Client: A lone aspartate stands out beside a stretch of leucines on our target, a transcriptional regulator from Bacillaceae.

The target's sequence is: MRKLVHPDLENIKLSSVLYALSDPLRLKMVMELLENGELSYKELNNNLPKSTRSHHFKVLRENGVTFTDIRGIQCFVSLRQTDLEKRFPGLLNLLYHAANQFNCKCSL

The starting minibinder, 81 residues long, is: NSSSEKLKTLARLAAAVLALEEGLSEEETKELLEFAKEVVEKHPKKFERLMKSHSGKAAPNEMLKFLKRYVARLRKKRKKQ

In silico complex, binder last:
Amino acid sequence: MRKLVHPDLENIKLSSVLYALSDPLRLKMVMELLENGELSYKELNNNLPKSTRSHHFKVLRENGVTFTDIRGIQCFVSLRQTDLEKRFPGLLNLLYHAANQFNCKCSL
Amino acid sequence: NSSSEKLKTLARLAAAVLALEEGLSEEETKELLEFAKEVVEKHPKKFERLMKSHSGKAAPNEMLKFLKRYVARLRKKRKKQ
């Protein structure tokens, strides 16, 4: 019986979210979730070793950015969009625009 | 992935989020973003060490301290006008 740690809405700190998003791979994962909605672990960054992917998903989950839903042998990840918007109004829109500034070389 | 890119990402995100929280104007936001870059450039070893610390929140907390002080200065400047 395993418990996945998801912080309560009131306990999501800005510094925790900044830490979670300060890695380019995790930021890219978040951008993919913003664009596509819920995705499986395999659909997110499938070129990484399994332990490395699990670490990144754990960081995102434990710092309040994502929710992990376990469905049999698969794990699915989604952004905690409603919670993040309540706690940090405008954050998700900011991240979307910031990603365009950081990595928008493929817009052509 | 270099630690320099991680520090740049942290600086930009911290400044942008703080600017949103503080209700800064577009011009003030650009100033804060530029200041955040300067903080990383002036203290690269400090932030690299903080990024690798056991407490992953050490670097964000330190960056926010610099940025909040700068925001206080921006507000003081606006008050004089």
């Amino acid at each position: 019986m395993r418990k996945l740690v998801h912080p309560d809405l009131e306990n999501i700190k800005l510094s925790s979210v900044l830490y979670a998003l300060s890695d380019p791979l995790r930021l890219k994962m978040v951008m993919e979730l913003l664009e596509n909605g819920e995705l499986s672990y395999k659909e997110l960054n499938n070129n990484l070793p399994k332990s490395t992917r699990s670490h990144h998903f754990k960081v995102l989950r434990e710092n309040g950015v994502t929710f992990t839903d376990i469905r049999g042998i698969q794990c699915f990840v989604s952004l905690r969009q409603t919670d993040l918007e309540k706690r940090f109004p405008g954050l998700l829109n900011l991240l979307y625009h910031a990603a365009n500034q950081f990595n928008c070389k493929c817009s052509l | 992935n270099s630690s320099s890119e991680k520090l740049k990402t942290l600086a930009r995100l911290a400044a942008a989020v703080l600017a949103l929280e503080e209700g800064l104007s577009e011009e003030e936001t650009k100033e804060l973003l530029e200041f955040a870059k300067e903080v990383v450039e002036k203290h690269p070893k400090k932030f690299e060490r903080l990024m690798k610390s056991h407490s992953g929140k050490a670097a964000p907390n330190e960056m926010l301290k610099f940025l909040k002080r700068y925001v206080a200065r921006l507000r003081k400047k606006r008050k004089k006008q």

Consultant: The binder meets that surface mainly through its helices 1 and 4. Every structure and outcome here is a computed prediction, plausible but unconfirmed by measurement.

Client: The first step is L64F, in binder helix 4, where the leucine rests against target L14 and L18. In which direction does it push predicted binding?

Consultant: Downward, so the starting design remains the running best. The variant has no reliable placement on the target; perhaps the ring is too bulky for the space beside those leucines.

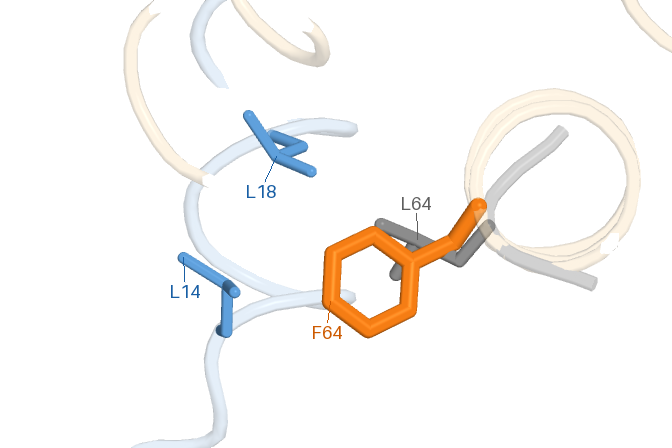
L64F beside target L14 and L18, with the old side chain gray, the new one orange and target residues blue. The close-ups each come from a single predicted structure, whose polar contacts are dashed; the discussion ignores those that don't recur across predictions.

Client: Next come K8R, K57R and K77R. Only K57, in helix 4, has steady contacts, touching target S16 and hydrogen bonding to target N63. Is the set favourable or unfavourable?

Consultant: Strongly favourable for predicted binding, and it becomes the running best. R57 lies against target S15 and S16, without the hydrogen bond. Arginine's broad, flat end may suit that polar patch, but the credit cannot be divided among the three substitutions.

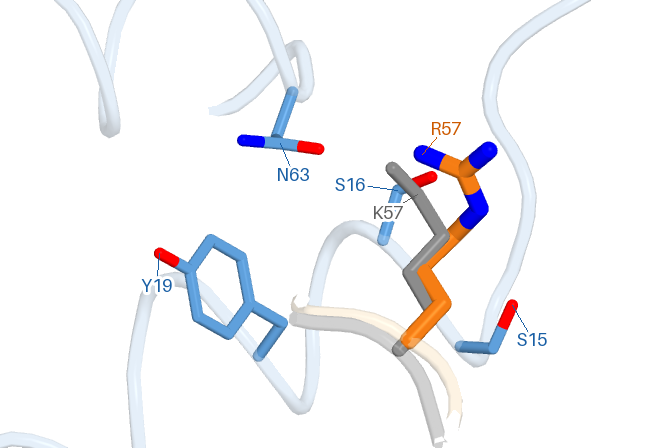
K57R with target S15, S16, Y19 and N63.

Client: K6, in helix 1, touches target D23 and P24 and forms a salt bridge with the aspartate. Does binding rise after K6I?

Consultant: No, it is predicted to fall steeply, and no convincing complex emerges. Isoleucine cannot pair with a carboxylate, so losing the positive charge is the likely cause. K6 stays.

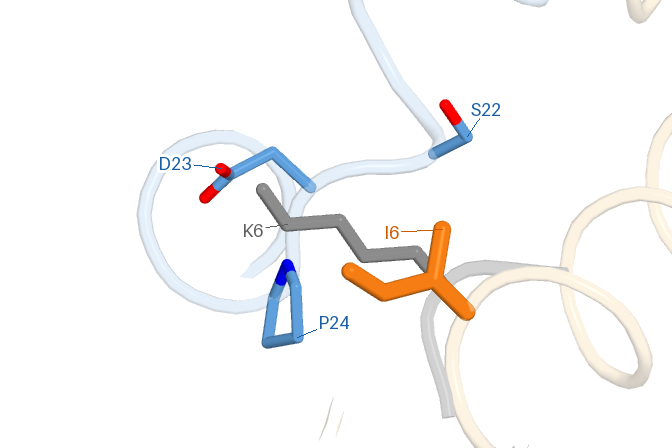
K6I laid onto the earlier design's pose, near target S22, D23 and P24.

Client: L13M changes a helix 1 leucine that contacts target L21. Which way does binding move?

Consultant: Sharply downward in the prediction, with the binder's position left uncertain. Methionine is also hydrophobic, but longer and more flexible, which suggests that leucine's shape matters here.

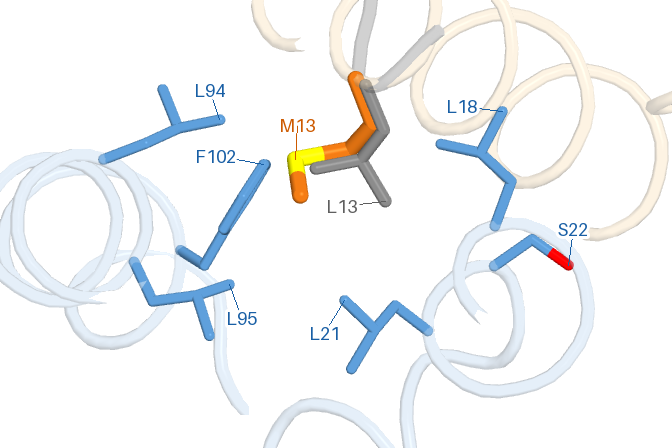
L13M among target L18, L21, L94, L95 and F102.

Client: Now L20K, E21F and G56P. In helix 1, L20 meets target G90, while E21 grazes target L14 and F88. G56, in a loop, just reaches target Y19. Favourable or unfavourable?

Consultant: Unfavourable for modelled binding, so none is kept. K20 now meets target L94, F21 target F88, and P56 target Y19. However, binder P60 loses target L18 and binder L64 loses target S15, so the new contacts may come at the expense of helix 4's fit.

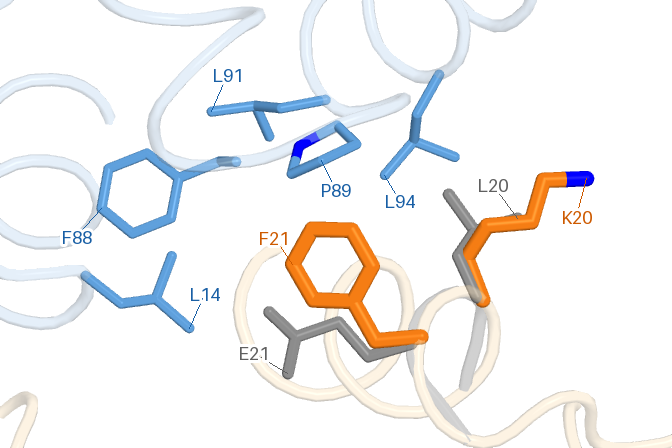
L20K and E21F near target L14, F88 and L94, with the old binder laid onto the new pose.

Client: Back to binder L13, still against target L21. Does L13I raise binding?

Consultant: No, predicted binding falls. I13 touches both target L18 and L21, so the contacts alone do not explain the loss. As with methionine, the shape may fit less well than leucine's.

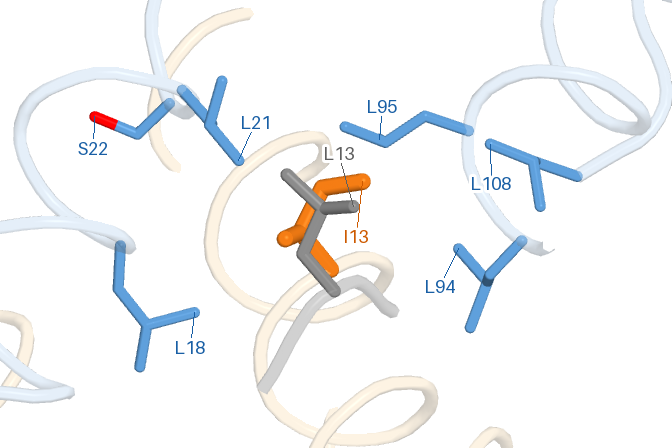
L13I with target L18, L21, S22, L94 and L95.

Client: L20V comes with P60N. L20 touches target G90, and P60, in helix 4, nestles against target S15, L18 and Y19. Where does this pair push binding?

Consultant: Far downward, by the prediction, and no dependable bound arrangement remains. Valine shortens one side chain, while asparagine replaces a compact nonpolar ring with a polar group. Either could be responsible.

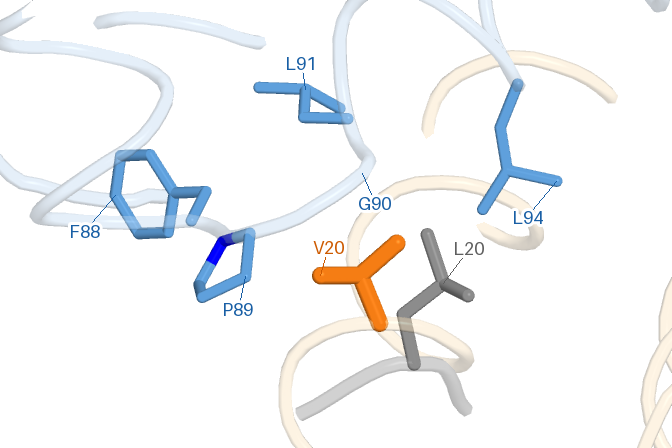
L20V near target F88, G90, L91 and L94.

Client: L13I returns alongside L64V. Binder L13 contacts target L21, and L64 contacts target L14, S15 and L18. Is the combination favourable?

Consultant: It is predicted to be very unfavourable, with no settled placement. The loss is larger than with L13I alone, suggesting that valine adds harm, perhaps by falling short of the target's leucines.

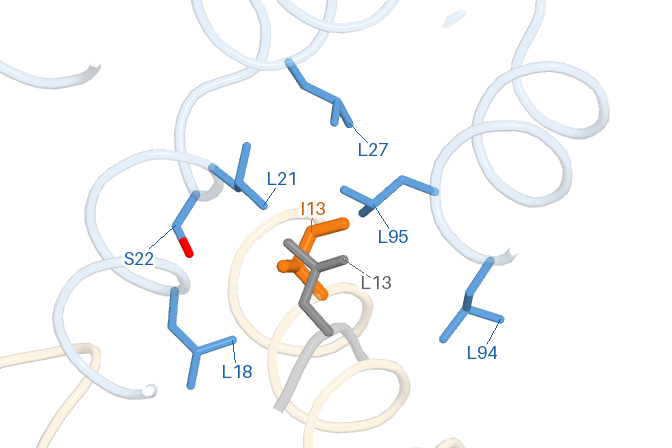
L13I among target L18, L21, L27, L94 and L95.

Client: Consider N1Y, A14K and P60A. N1, in the terminal loop, brushes target P24; A14, in helix 1, touches target L18; and P60 meets target S15, L18 and Y19. Does binding rise?

Consultant: No, computed binding drops heavily, and the new contacts cannot be read reliably. A lysine facing target L18 could bury a charge, and alanine offers less surface than proline, but this step isolates none of the three.

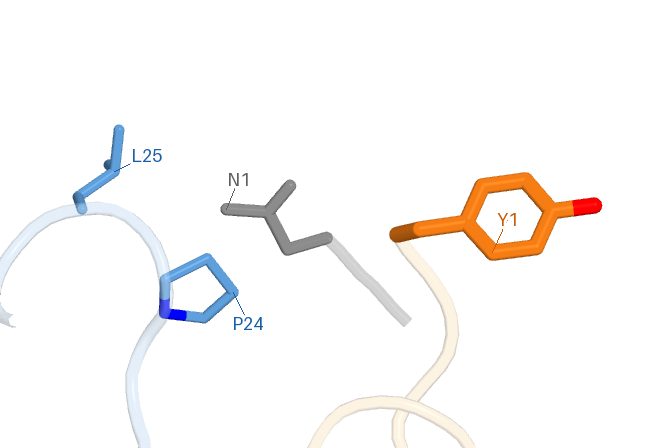
N1Y laid onto the earlier design's pose, beside target P24 and L25.

Client: What about N1R, L13P and A16G? N1 skims target P24, L13 meets target L21, and A16, also in helix 1, sits against target L94. In which direction does binding go?

Consultant: Steeply downward in the prediction, without a trustworthy complex. Proline interrupts helical hydrogen bonding and glycine loosens the backbone, so together they may destabilize helix 1.

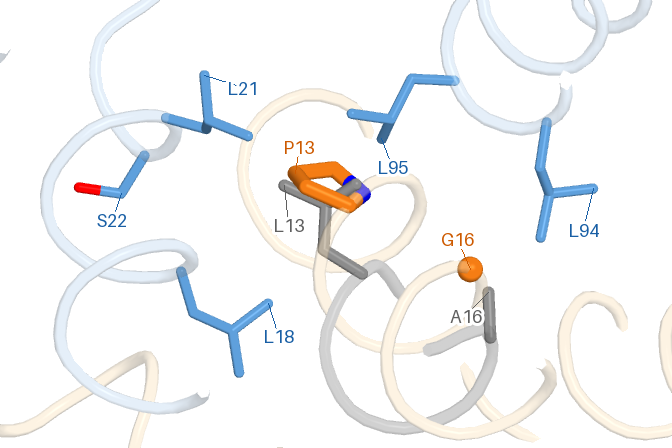
L13P and A16G with target L18, L21, L94 and L95.

Client: Then K6L, E21Q and P60S. K6 has its salt bridge to target D23 and touches target P24, E21 lightly contacts target L14 and F88, and P60 rests on target S15, L18 and Y19. Favourable or unfavourable?

Consultant: Very unfavourable for expected binding, and the binder finds no clear seat. Removing the charge at position 6 echoes K6I, though the other substitutions may contribute.

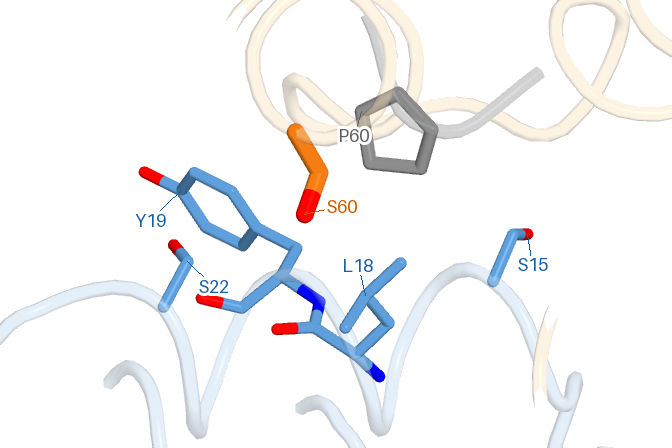
P60S with target S15, L18, Y19 and S22.

Client: L10V, V17R and L64M come together. In helix 1, L10 touches target L18 and V17 touches target L14; L64 meets both, plus target S15. Does binding improve?

Consultant: No, it is predicted to fall a long way, leaving the arrangement unresolved. Arginine brings a large charged group to a nonpolar surface, a plausible problem, but two leucine contacts are altered as well.

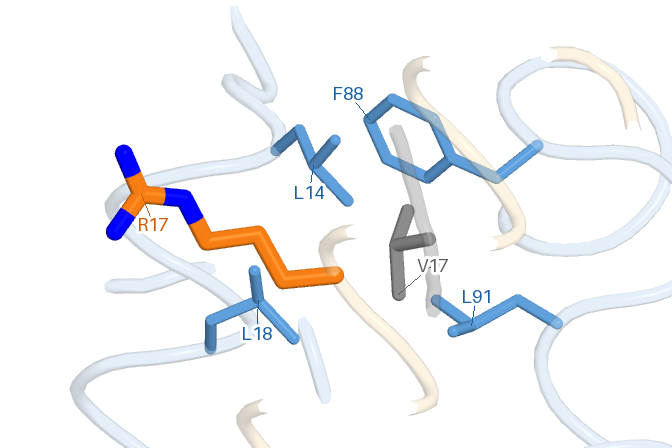
V17R near target L14, L18, F88 and L91.

Client: Now K6R, R12K and N61E. K6 pairs with target D23 and touches target P24. R12, in helix 1, has no steady partner, and N61, in helix 4, hydrogen bonds to target S15. Which way does binding shift?

Consultant: Upward, as modelled, and all three join the running best. R6 spreads across target S22, D23 and P24, though without a clear salt bridge. K12 has no steady contact, and E61 only grazes target S15. Arginine may help by covering more surface while staying positive, but its share is not isolated.

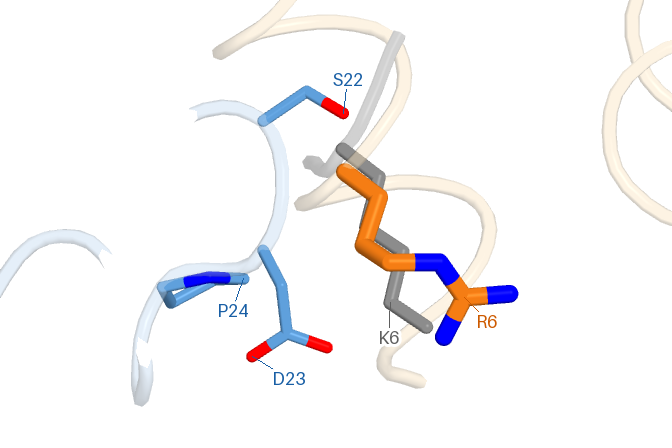
K6R beside target S22, D23 and P24.

Client: Next are R6Q, R57N and P60L. R6 lies along target S22, D23 and P24. R57 touches target S15 and S16, close to the like charge of target K13, and P60 meets target S15, L18 and Y19. Is this favourable?

Consultant: Highly unfavourable for predicted binding, with no credible placement. Any relief from repulsion near target K13 seems outweighed by losing the arginines, the proline, or both.

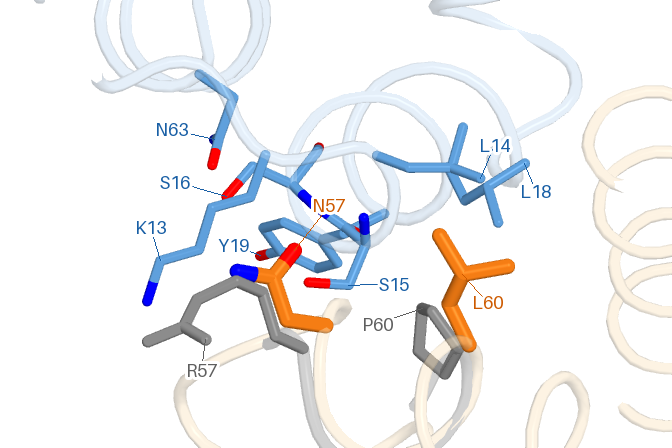
R57N and P60L laid onto the earlier design's pose, with target K13, S15, S16, L18 and Y19.

Client: R6E is paired with L20E. R6 covers target S22, D23 and P24, and L20 now touches target G90 and L94. Does binding rise?

Consultant: No, modelled binding falls sharply. E20 still reaches target L94, but E6 puts a negative charge beside target D23. Repulsion there is a likely contributor and fits the other substitutions at position 6, although E20 may also cost something.

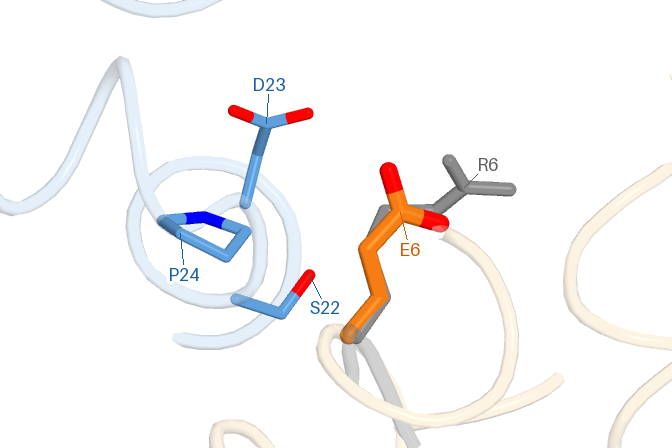
R6E with target S22, D23 and P24.

Client: In the running best, binder L10 leans on target S22. Where does L10H push binding?

Consultant: Far downward in the prediction, and the binder's position becomes uncertain. A rigid, polar ring probably suits this spot beside the target's leucines less well than an aliphatic side chain.

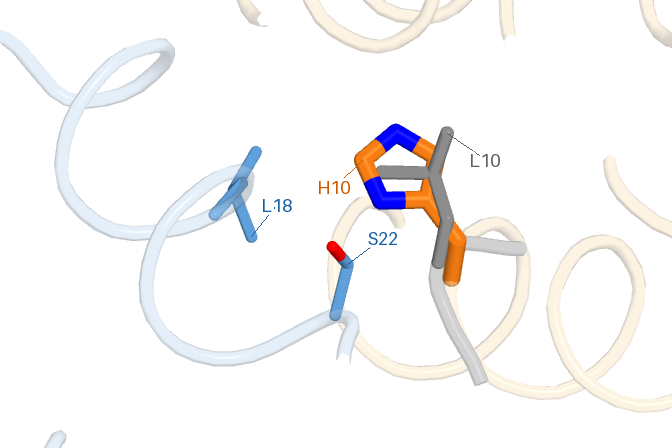
L10H beside target L18 and S22.

Client: Take A16L with L20Q. A16 touches target L94, and L20 touches target G90 and L94. Favourable or unfavourable?

Consultant: Favourable for predicted binding, so both enter the running best. L16 reaches target F102 as well as L94, while Q20 keeps target L94 and hydrogen bonds to the backbone of target G90. Elsewhere, R57 gains contact with target K13 and E61 a hydrogen bond to target S15, while R6 loses target P24 and A14 loses target L18. Fuller hydrophobic packing and an amide suited to exposed loop backbone could each help.

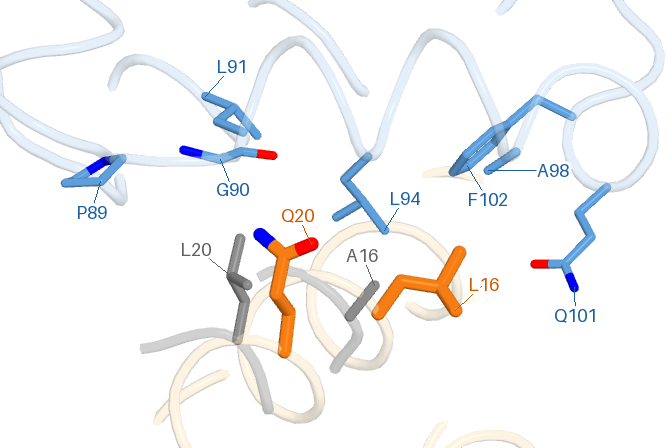
L20Q and A16L with target G90, L94, A98 and F102.

Client: N1S changes the binder's terminal residue, which at this point has no steady target contact. Does binding rise?

Consultant: Yes, it is predicted to rise, and S1 is kept. The serine hydrogen bonds to target D23 and touches target P24, although E61 loses its hydrogen bond to target S15. A small polar residue may let the terminus settle beside the aspartate.

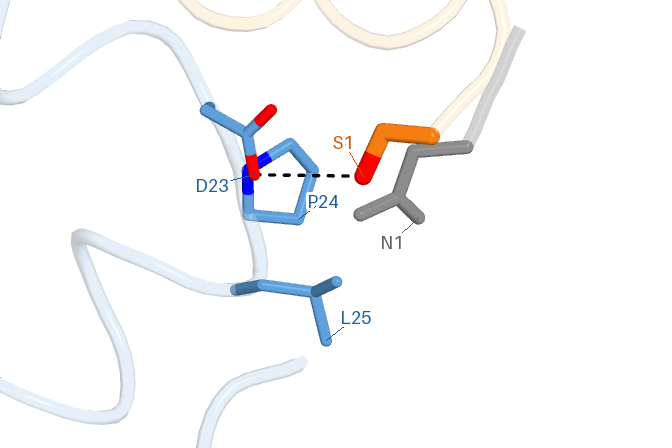
N1S near target D23, P24 and L25.

Client: Which design is best overall?

Consultant: That one, with predicted binding far better than the start. It carries N1S, K6R, K8R, R12K, A16L, L20Q, K57R, N61E and K77R.

Its sequence is: SSSSERLRTLAKLAALVLAQEEGLSEEETKELLEFAKEVVEKHPKKFERLMKSHSGRAAPEEMLKFLKRYVARLRKRRKKQ

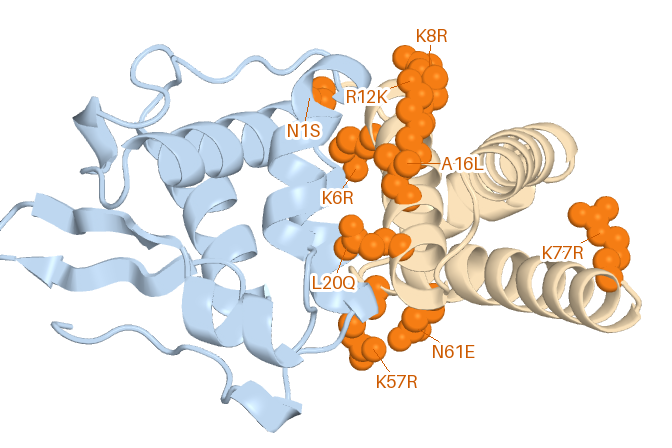
The whole final complex, with the target pale blue, the binder pale orange and side chains that differ from the start as orange spheres.

Client: What does this target want from a binder?

Consultant: The predictions favour a closely fitted aliphatic centre. In the final, confidently modelled interface, binder L13 meets target L18, L21 and F102; L10 meets target S22; L16 meets target L94; and V17 meets target L14. From helix 4, L64 covers target L14 and L18, and P60 sits on target S15, L18 and Y19. Every step replacing that proline fares much worse, though always with other substitutions.

Around the rim, they favour a positive residue at binder position 6 and serine at position 1, both beside target D23. Arginine at 57 near the target's serines, glutamine at 20 against the backbone of target G90, and the larger leucine at 16 also look suitable, but their support comes from grouped substitutions.

They argue against a neutral or negative residue at binder position 6, and against reshaping the leucines at 10, 13 and 64; at 13, even close relatives lose. Less directly, they discourage charges at binder positions 14 and 17 and helix breakers within helix 1.